Designing a minibinder against Bacillus anthracis orotate phosphoribosyltransferase

The target was orotate phosphoribosyltransferase from Bacillus anthracis.

Target sequence: MKKEIASHLLEIGAVFLQPNDPFTWSSGMKSPIYCDNRLTLSYPKVRQTIAAGLEELIKEHFPTVEVIAGTATAGIAHAAWVSDRMDLPMCYVRSKAKGHGKGNQIEGKAEKGQKVVVVEDLISTGGSAITCVEALREAGCEVLGIVSIFTYELEAGKEKLEAANVASYSLSDYSALTEVAAEKGIIGQAETKKLQEWRKNPADEAWITA

Starting minibinder: RPLTPEERERARLRKKYSYQFLDMWEEYQKAYRELDDPEDLKELDEYFAYIYKMNKAIMRALR

Predicted complex (target, then binder):
Amino acid sequence: MKKEIASHLLEIGAVFLQPNDPFTWSSGMKSPIYCDNRLTLSYPKVRQTIAAGLEELIKEHFPTVEVIAGTATAGIAHAAWVSDRMDLPMCYVRSKAKGHGKGNQIEGKAEKGQKVVVVEDLISTGGSAITCVEALREAGCEVLGIVSIFTYELEAGKEKLEAANVASYSLSDYSALTEVAAEKGIIGQAETKKLQEWRKNPADEAWITA
Amino acid sequence: RPLTPEERERARLRKKYSYQFLDMWEEYQKAYRELDDPEDLKELDEYFAYIYKMNKAIMRALR
Repeated sequence: MKKEIASHLLEIGAVFLQPNDPFTWSSGMKSPIYCDNRLTLSYPKVRQTIAAGLEELIKEHFPTVEVIAGTATAGIAHAAWVSDRMDLPMCYVRSKAKGHGKGNQIEGKAEKGQKVVVVEDLISTGGSAITCVEALREAGCEVLGIVSIFTYELEAGKEKLEAANVASYSLSDYSALTEVAAEKGIIGQAETKKLQEWRKNPADEAWITA
Repeated sequence: RPLTPEERERARLRKKYSYQFLDMWEEYQKAYRELDDPEDLKELDEYFAYIYKMNKAIMRALR
């Protein structure tokens, strides 16, 4: 599954790898990778594979789930497809409340004691998904965990999720992506080394000359 | 060989400031996707450019 999803993301251009000619954000920050999984929405077969894979992760790791929650905005569509496949209620959680209090962050219905799985698009540091988890916990829900399409496998994200006491599983990850890219000849050994250095600490430009 | 106390402190500080930067980077990316006024986006880019410059200076100092 991990390599299949990574292959799809590369093929449709949802993920770009340019370690030797880095992508430059408008801020001037250089990155060897750009990920926009919103592009999967435009590819029916890809998004159907994603929905089936997320369903499989939830059934394997969180079989007692009662509600599917999407993280606004990128997670909403995927949560809708997963909840439809599983015949379960859905809600979604905004990054910020409409008014005072965290209870206004939830659209749809999430009730005290319900077992909820959060669906997210991308895990970088996990902050977006954790905000969703915290809003659901404040509403009295039992958050079983997070499922997502892709993770950068950043140590910062692993530590933040662990501190929030929430399990997380992704369909694909940075390791599978770089492996598939190497197998396809998109990157060589030198480029793979730069990509590995970036993942160790994206805040450090040491990867540029690795 | 085990790290010296000084080496351990430098590693701790690099991790601390790296994690703070990565949190701001995630928020920058979220805001970039949510805002649509070109002038607001330009201002956001300018603020994050300073954060990025500061992070580079900190990483260099803690090398």

All structures and binding effects here were computed, and none was measured.

The first variant put glutamine in place of the binder's Ser18, phenylalanine in place of Tyr19 and arginine in place of Lys56. On the target, Ser18 had hydrogen-bonded to Asn201, Tyr19 had rested on Ala156 and hydrogen-bonded to Glu159, and Lys56 had touched Glu205. With these changes made, predicted binding went down. No reliable pose emerged to explain why, and the starting design remained the current lead.

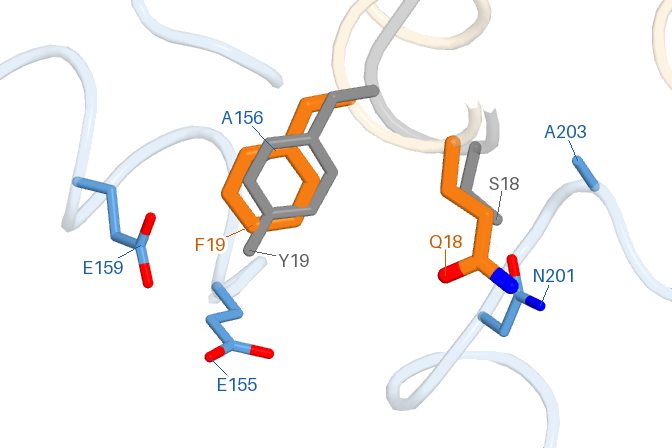
Phenylalanine for Tyr19 and glutamine for Ser18 (old side chains gray, new orange), with target Glu155, Ala156, Glu159, Asn201 and Ala203 in blue. Only one of the repeated predictions is pictured each time, with dashes for its possible hydrogen bonds; the text goes by what most predictions agree on, which may be fewer bonds.

Next came histidine in place of Tyr32, a first-helix residue that had only grazed target Ser26. When the binder carried it, computed affinity held about steady. The histidine found no lasting contact and binder Tyr28 left target Trp25, suggesting that Tyr32 had contributed little. The change was not kept.

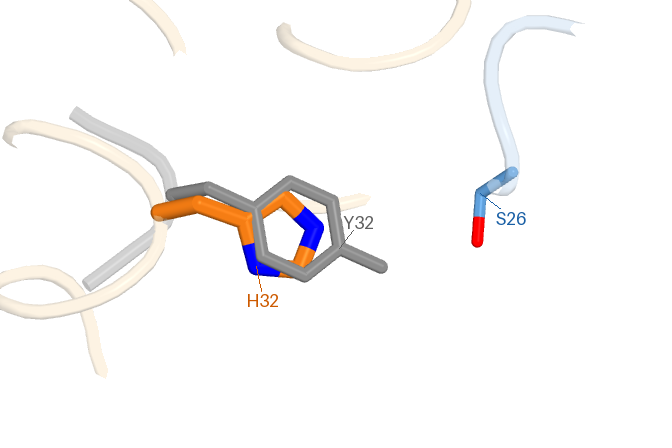
Histidine for Tyr32, beside target Ser26.

Leucine in place of Arg14, phenylalanine in place of Asp45 and leucine in place of Asn55 were tried together. The old residues had, respectively, formed a salt bridge with target Asp204, lain against target Ser26 and hydrogen-bonded to the backbone of target Ala203. The set appeared highly unfavorable to modelled binding and was dropped. Its pose was uncertain, but nonpolar side chains could not have preserved the salt bridge or hydrogen bond.

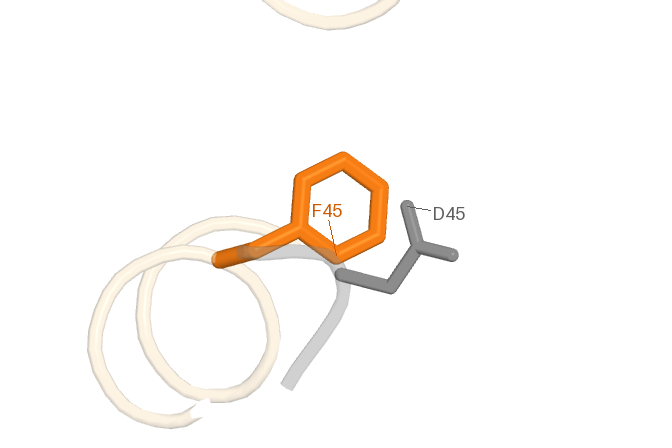
Phenylalanine for Asp45, with the old binder overlaid on the new pose and no target residue near enough to draw.

Histidine in place of Tyr32, near target Ser26, was then paired with phenylalanine in place of Arg33, which had pressed against the similarly positive target Arg38. With both swapped in, the design was predicted to bind much like the current lead, which stayed. His32 touched target Trp25, while Phe33 met target Tyr34, Asp36 and Arg38 and hydrogen-bonded to Arg38 through its backbone. These added contacts brought no clear benefit.

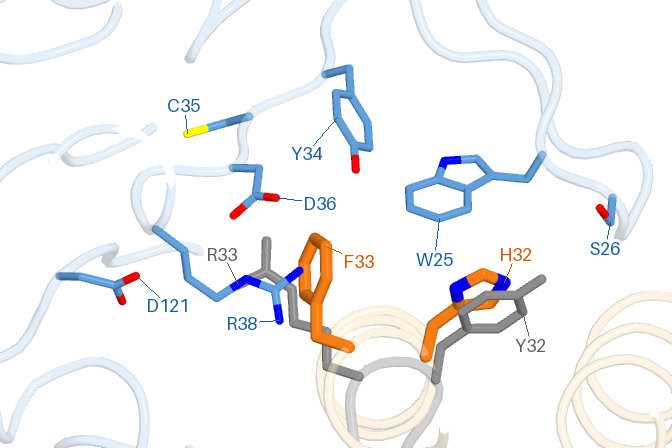
Phenylalanine for Arg33 and histidine for Tyr32, with target Trp25, Ser26, Tyr34, Asp36 and Arg38.

Another variant had tyrosine in place of Leu22, asparagine in place of Ala49 and isoleucine in place of Asn55. In the target's loops, Leu22 had contacted Pro202 and Ala203, Ala49 had touched Ser27, and Asn55 had bonded to the Ala203 backbone. The model indicated a much weaker interface, and the variant was discarded. There was no dependable pose, though larger side chains at 22 and 49 may have crowded the loops.

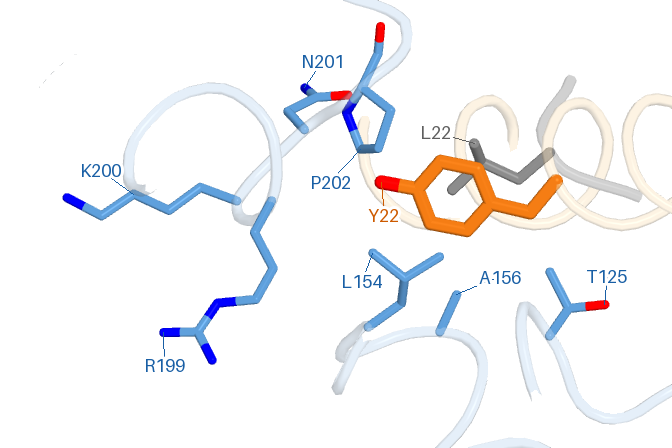
Tyrosine for Leu22, with target Thr125, Leu154, Ala156, Asn201 and Pro202.

Histidine in place of Tyr32 was also combined with glutamine in place of Met59, on the second helix. The originals had just brushed target Ser26 and Ala203. Introducing the pair kept predicted affinity about level, so neither was adopted. His32 had no steady partner, and Gln59 only skimmed target Asn201, Ala203 and Asp204. New polar contacts elsewhere, including a salt bridge from binder Arg33 to target Asp121, made no evident difference.

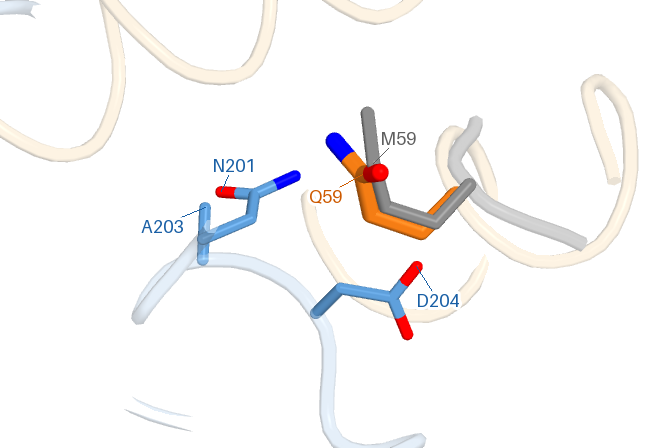
Glutamine for Met59, near target Asn201, Ala203 and Asp204.

The following variant carried asparagine in place of Arg14, arginine in place of Phe48 and tyrosine in place of Ala49. Arg14 had paired with target Asp204, Phe48 had covered target Ser27 and Met29, and Ala49 had also met Ser27. Once these changes were made, computed binding dropped sharply, and they were rejected. No pose could be trusted. A lost salt bridge, a charge against methionine and extra bulk at 49 were all plausible causes.

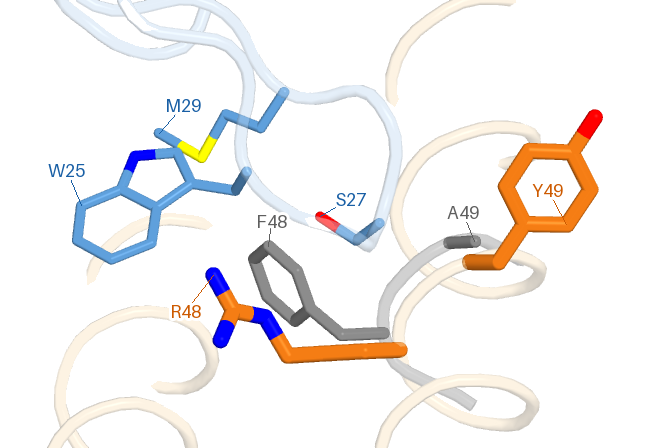
Arginine for Phe48 and tyrosine for Ala49, with target Trp25, Ser27 and Met29.

Phenylalanine in place of Tyr19 returned, with histidine in place of both Phe48 and Lys56. On the target, Tyr19 had contacted Ala156 and Glu159, Phe48 had met Ser27 and Met29, and Lys56 had touched Glu205. With the binder carrying all three, expected affinity fell, and the current lead stood. The contacts could not be assigned, but the more polar histidine may have suited target Met29 less well than phenylalanine.

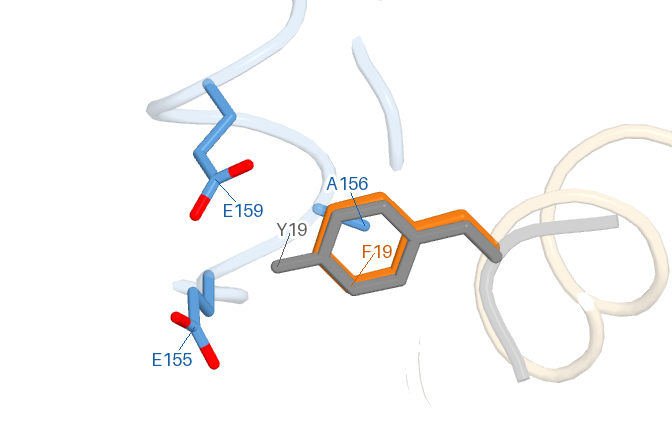
Phenylalanine for Tyr19, with target Glu155, Ala156 and Glu159.

Asparagine in place of Met59, which had scarcely reached target Ala203, was tested alone. It seemed inconsequential for predicted binding and was left out. Asn59 hydrogen-bonded to the backbone of target Ala203, and binder Glu26 gained a bond to the backbone of target Gly126. Such bonds may only have repaid the cost of displacing water.

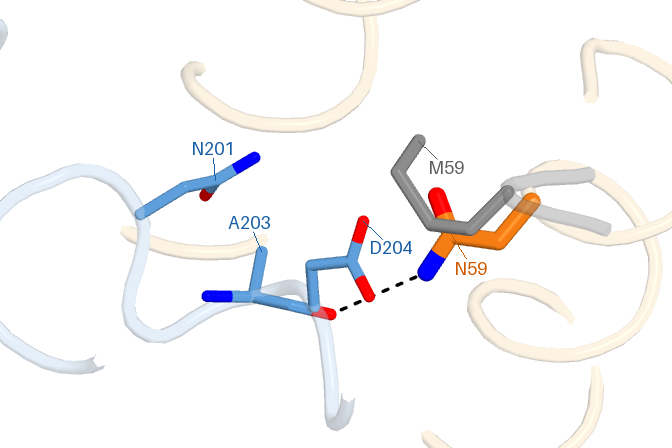
Asparagine for Met59, near target Asn201, Ala203 and Asp204.

The first helix next received threonine in place of Leu22, serine in place of Asp23 and histidine in place of Arg33. Leu22 had leaned on target Pro202 and Ala203, Asp23 had formed a salt bridge with target Lys160, and Arg33 had adjoined target Arg38. The swap yielded a weaker predicted binder, which was set aside. Its placement was unclear, although reduced hydrophobic contact and the missing charge pair could both have mattered.

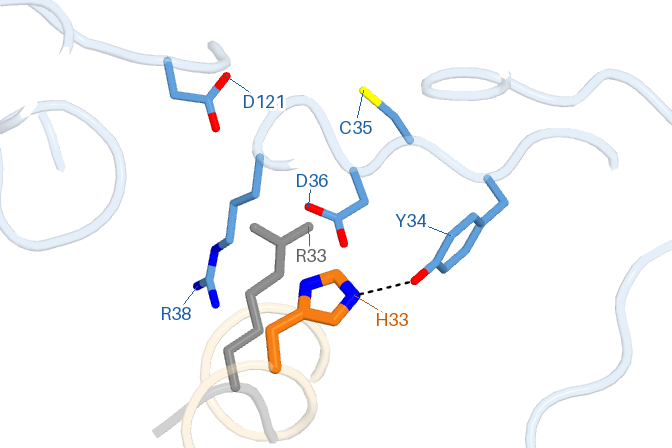
Histidine for Arg33, with target Tyr34, Cys35, Asp36, Arg38 and Asp121.

Phenylalanine in place of Arg33, the neighbor of target Arg38, was then tried by itself. According to the model it strengthened the interface slightly, and this variant became the current lead. Phe33 lay against target Trp25, Tyr34, Asp36 and Arg38, its backbone hydrogen-bonding to Arg38, and binder Tyr32 now reached target Trp25. The ring probably fitted this partly aromatic patch a little better, by a margin small enough to have gone unseen alongside His32.

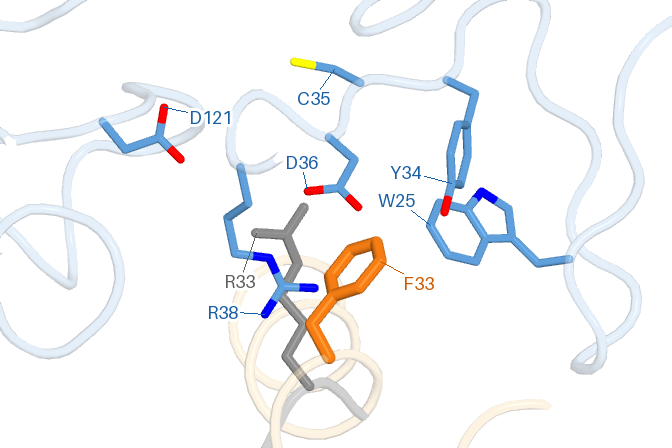
Phenylalanine for Arg33, with target Trp25, Tyr34, Asp36 and Arg38.

Onto that design went isoleucine in place of Lys16, arginine in place of Lys30 and glutamate in place of Asp40. Of these binder residues, only Lys30 had steadily touched the target, at Ser128. Introducing the three raised predicted affinity, and all were carried forward. Arg30 lightly brushed target Ser95 and Ser128, the other two made no lasting contact, and binder Tyr28 gained a hydrogen bond to target Ser27. The changed residues' contacts did not explain the gain, and none could be credited alone.

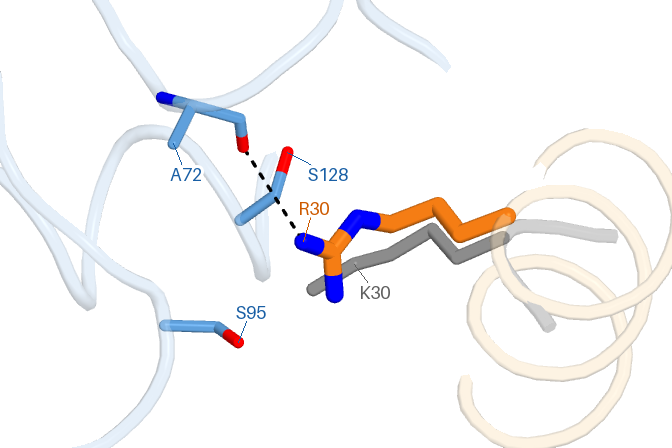
Arginine for binder Lys30, with target Ala72, Ser95 and Ser128.

Lysine in place of both Arg30 and Phe33 came next, with proline in place of Tyr50. Arg30 had skimmed target Ser95 and Ser128, Phe33 had occupied the patch around target Tyr34, and Tyr50, on the second helix, had lacked a steady partner. With these changes, modelled binding stayed about where it was, and none was kept. Lys33 still touched target Tyr34 and bonded to the backbone of target Cys35. New salt bridges, from binder Lys56 and Arg63 to target Glu205 and Asp204, may have offset hydrogen bonds lost by binder Glu26.

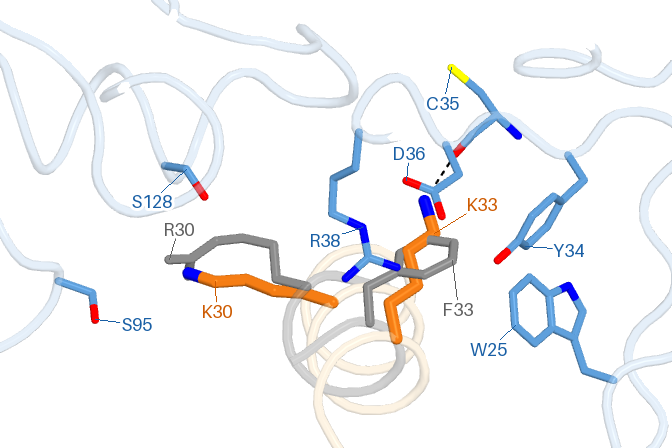
Lysines for Phe33 and Arg30, with target Tyr34, Cys35, Arg38, Ser95 and Ser128.

Phenylalanine in place of Tyr19, now alone, removed the hydroxyl from a residue that had hydrogen-bonded to target Glu159. In a binder carrying it, predicted affinity held roughly steady, and tyrosine was retained. Phe19 rested on target Glu155, Ala156 and Glu159, and binder Lys15 gained a salt bridge to Glu155. The ring apparently sufficed, which pointed to the accompanying changes in the earlier Phe19 variants.

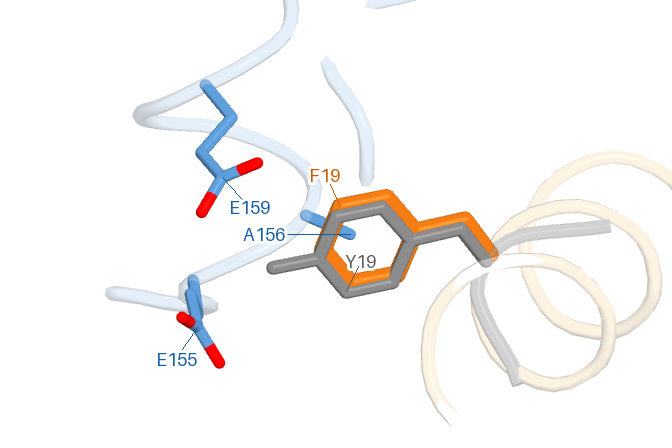
Phenylalanine for Tyr19, beside target Glu155, Ala156 and Glu159.

Another variant combined histidine in place of Tyr32 with alanine in place of both Glu46 and Tyr50. Only Tyr32 had held a steady contact, with target Trp25. The combination was computed to be probably unfavorable to binding and was not adopted. None of the new residues engaged the target steadily, binder Tyr28 lost contacts with target Trp25 and the Ser27 backbone, and binder Trp25 left target Tyr152. Any cost may therefore have been partly indirect.

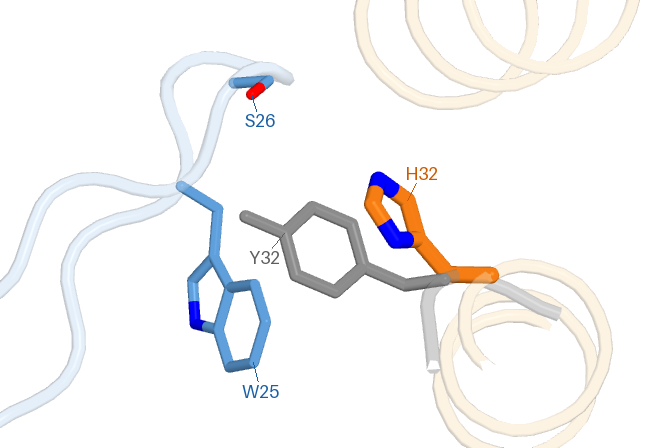
Histidine for Tyr32, with target Trp25 and Ser26.

Glutamine in place of Asp23 was joined by tyrosine in place of both Arg30 and Asp45. Asp23 had bonded to target Thr125 and Lys160, Arg30 had grazed target Ser95 and Ser128, and Asp45 had met target Ser26. Swapping these in left a far weaker predicted binder, which was discarded. No credible pose emerged, but losing the salt bridge at 23 or adding a ring at 45 could have been responsible.

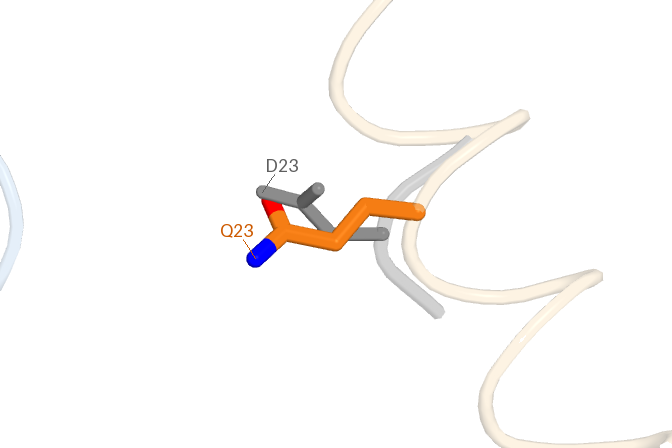
Glutamine for Asp23, with the old binder overlaid on the new pose and no target residue within drawing distance.

Histidine in place of Tyr32, which had touched target Trp25, was next paired with proline in place of Tyr50, which had no regular target contact. The model reported a stronger interface, and the variant became the current lead. His32 stayed on target Trp25, and Pro50 made no steady contact. Binder Trp25 gained contacts with target Ser124, Thr125 and Leu154, though a few others, including binder Phe21 on target Met29, were lost. Proline can bend a helix and may have reseated the binder, but it was never tested alone, and its earlier combination had been neutral.

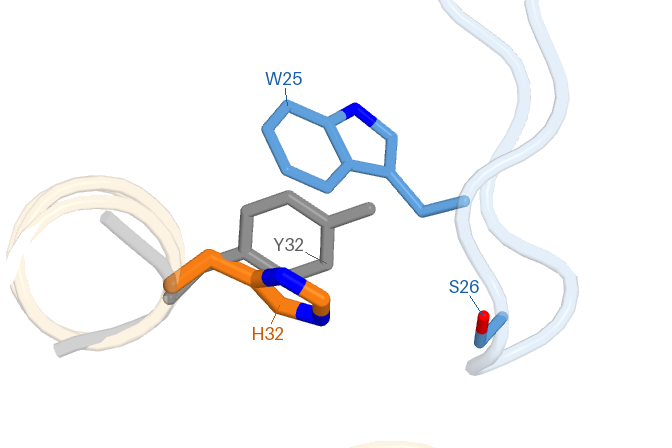
Histidine for Tyr32, next to target Trp25 and Ser26.

Histidine in place of Asp45, which had sat against target Ser26, followed as a single change. Introducing it lowered predicted affinity greatly, so aspartate stayed. His45 touched target Ser26 and Ser27 and hydrogen-bonded to both backbones. However, binder Trp25 lost target Met29 and Thr125, and binder Leu22 lost target Ala203. The larger residue seemed to win local contacts by displacing more valuable ones, consistent with the steep losses in the variants containing Phe45 or Tyr45.

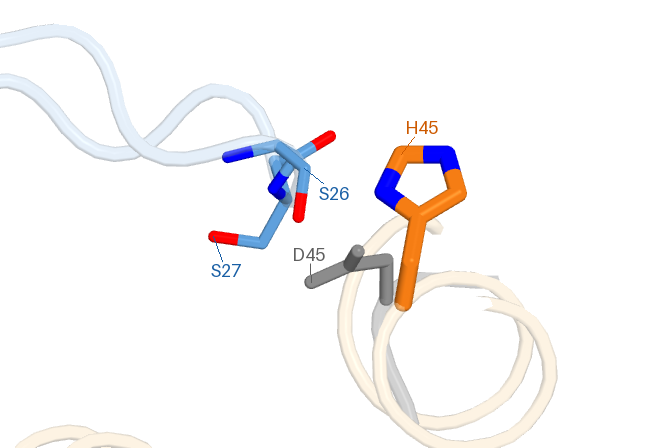
Histidine for Asp45, with target Ser26 and Ser27.

Arginine in place of Tyr19 was tested with glutamate in place of both Phe33 and Lys56. Tyr19 had contacted target Ala156 and Glu159, Phe33 had covered target Tyr34, Asp36 and Arg38, and Lys56 had touched target Glu205. With these changes made, computed binding declined, and they were not kept. Arg19 formed a salt bridge with target Glu159, but Glu33 lay near target Asp36 and Glu56 near target Glu205. Repulsion between like charges was a likely cause.

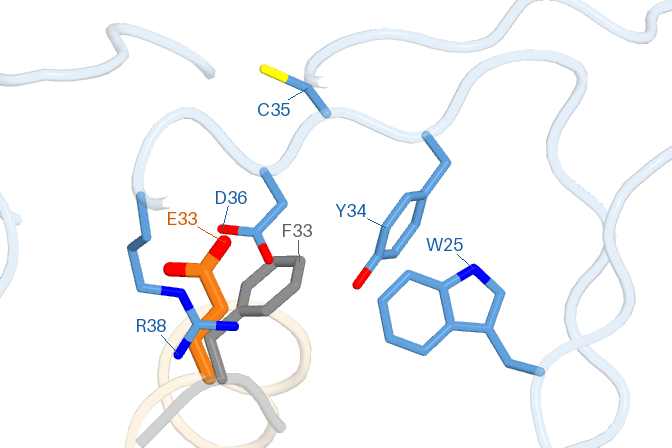
Glutamate for Phe33, with target Trp25, Tyr34, Cys35, Asp36 and Arg38.

The best design overall thus carried Ile16, Arg30, His32, Phe33, Glu40 and Pro50. It was predicted to bind far better than the start, with moderate confidence in the modelled interface.

Final sequence: RPLTPEERERARLRKIYSYQFLDMWEEYQRAHFELDDPEELKELDEYFAPIYKMNKAIMRALR

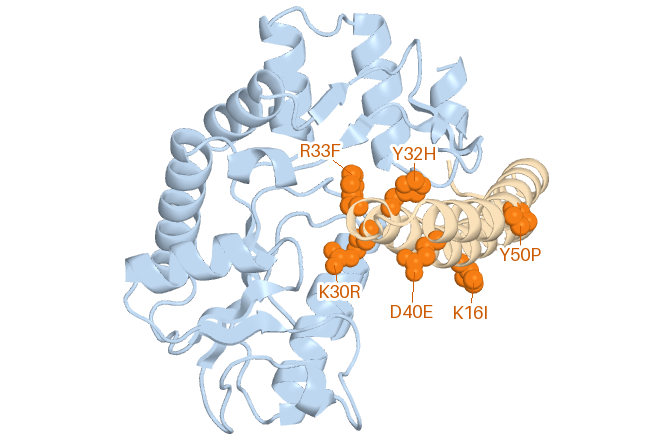
The final complex, with the target pale blue, the binder pale orange and side chains that differ from the start as orange spheres.

The predictions favored a hydrophobic center, with binder Trp25 among target Met29, Tyr152, Leu154, Trp198 and Pro202, binder Leu22 on target Pro202 and Ala203, and binder Phe48 and Tyr52 on target Met29. Around it, binder Glu26 hydrogen-bonded to target Ser124 and Thr125, Tyr28 to target Ser27, and Asn55 to the target's Ala203 backbone. Binder Arg14, Lys15 and Asp23 supplied opposite charges for target Asp204, Glu159 and Lys160. None of these positions was changed alone, so their importance rested on contacts and, for some, on combined changes.

Phenylalanine was mildly preferred at binder position 33, either tyrosine or phenylalanine served at 19, and 59 tolerated polar side chains. Ile16, Arg30 and Glu40 were favored as a group, as were His32 and Pro50 together. The predictions argued most clearly against replacing the small, acidic Asp45 with a ring. Less directly, they disfavored acidic residues at 33 and 56, polar residues at 48, bulk at 49, nonpolar residues at 55, replacing Leu22, and giving up the salt bridges at 14 and 23.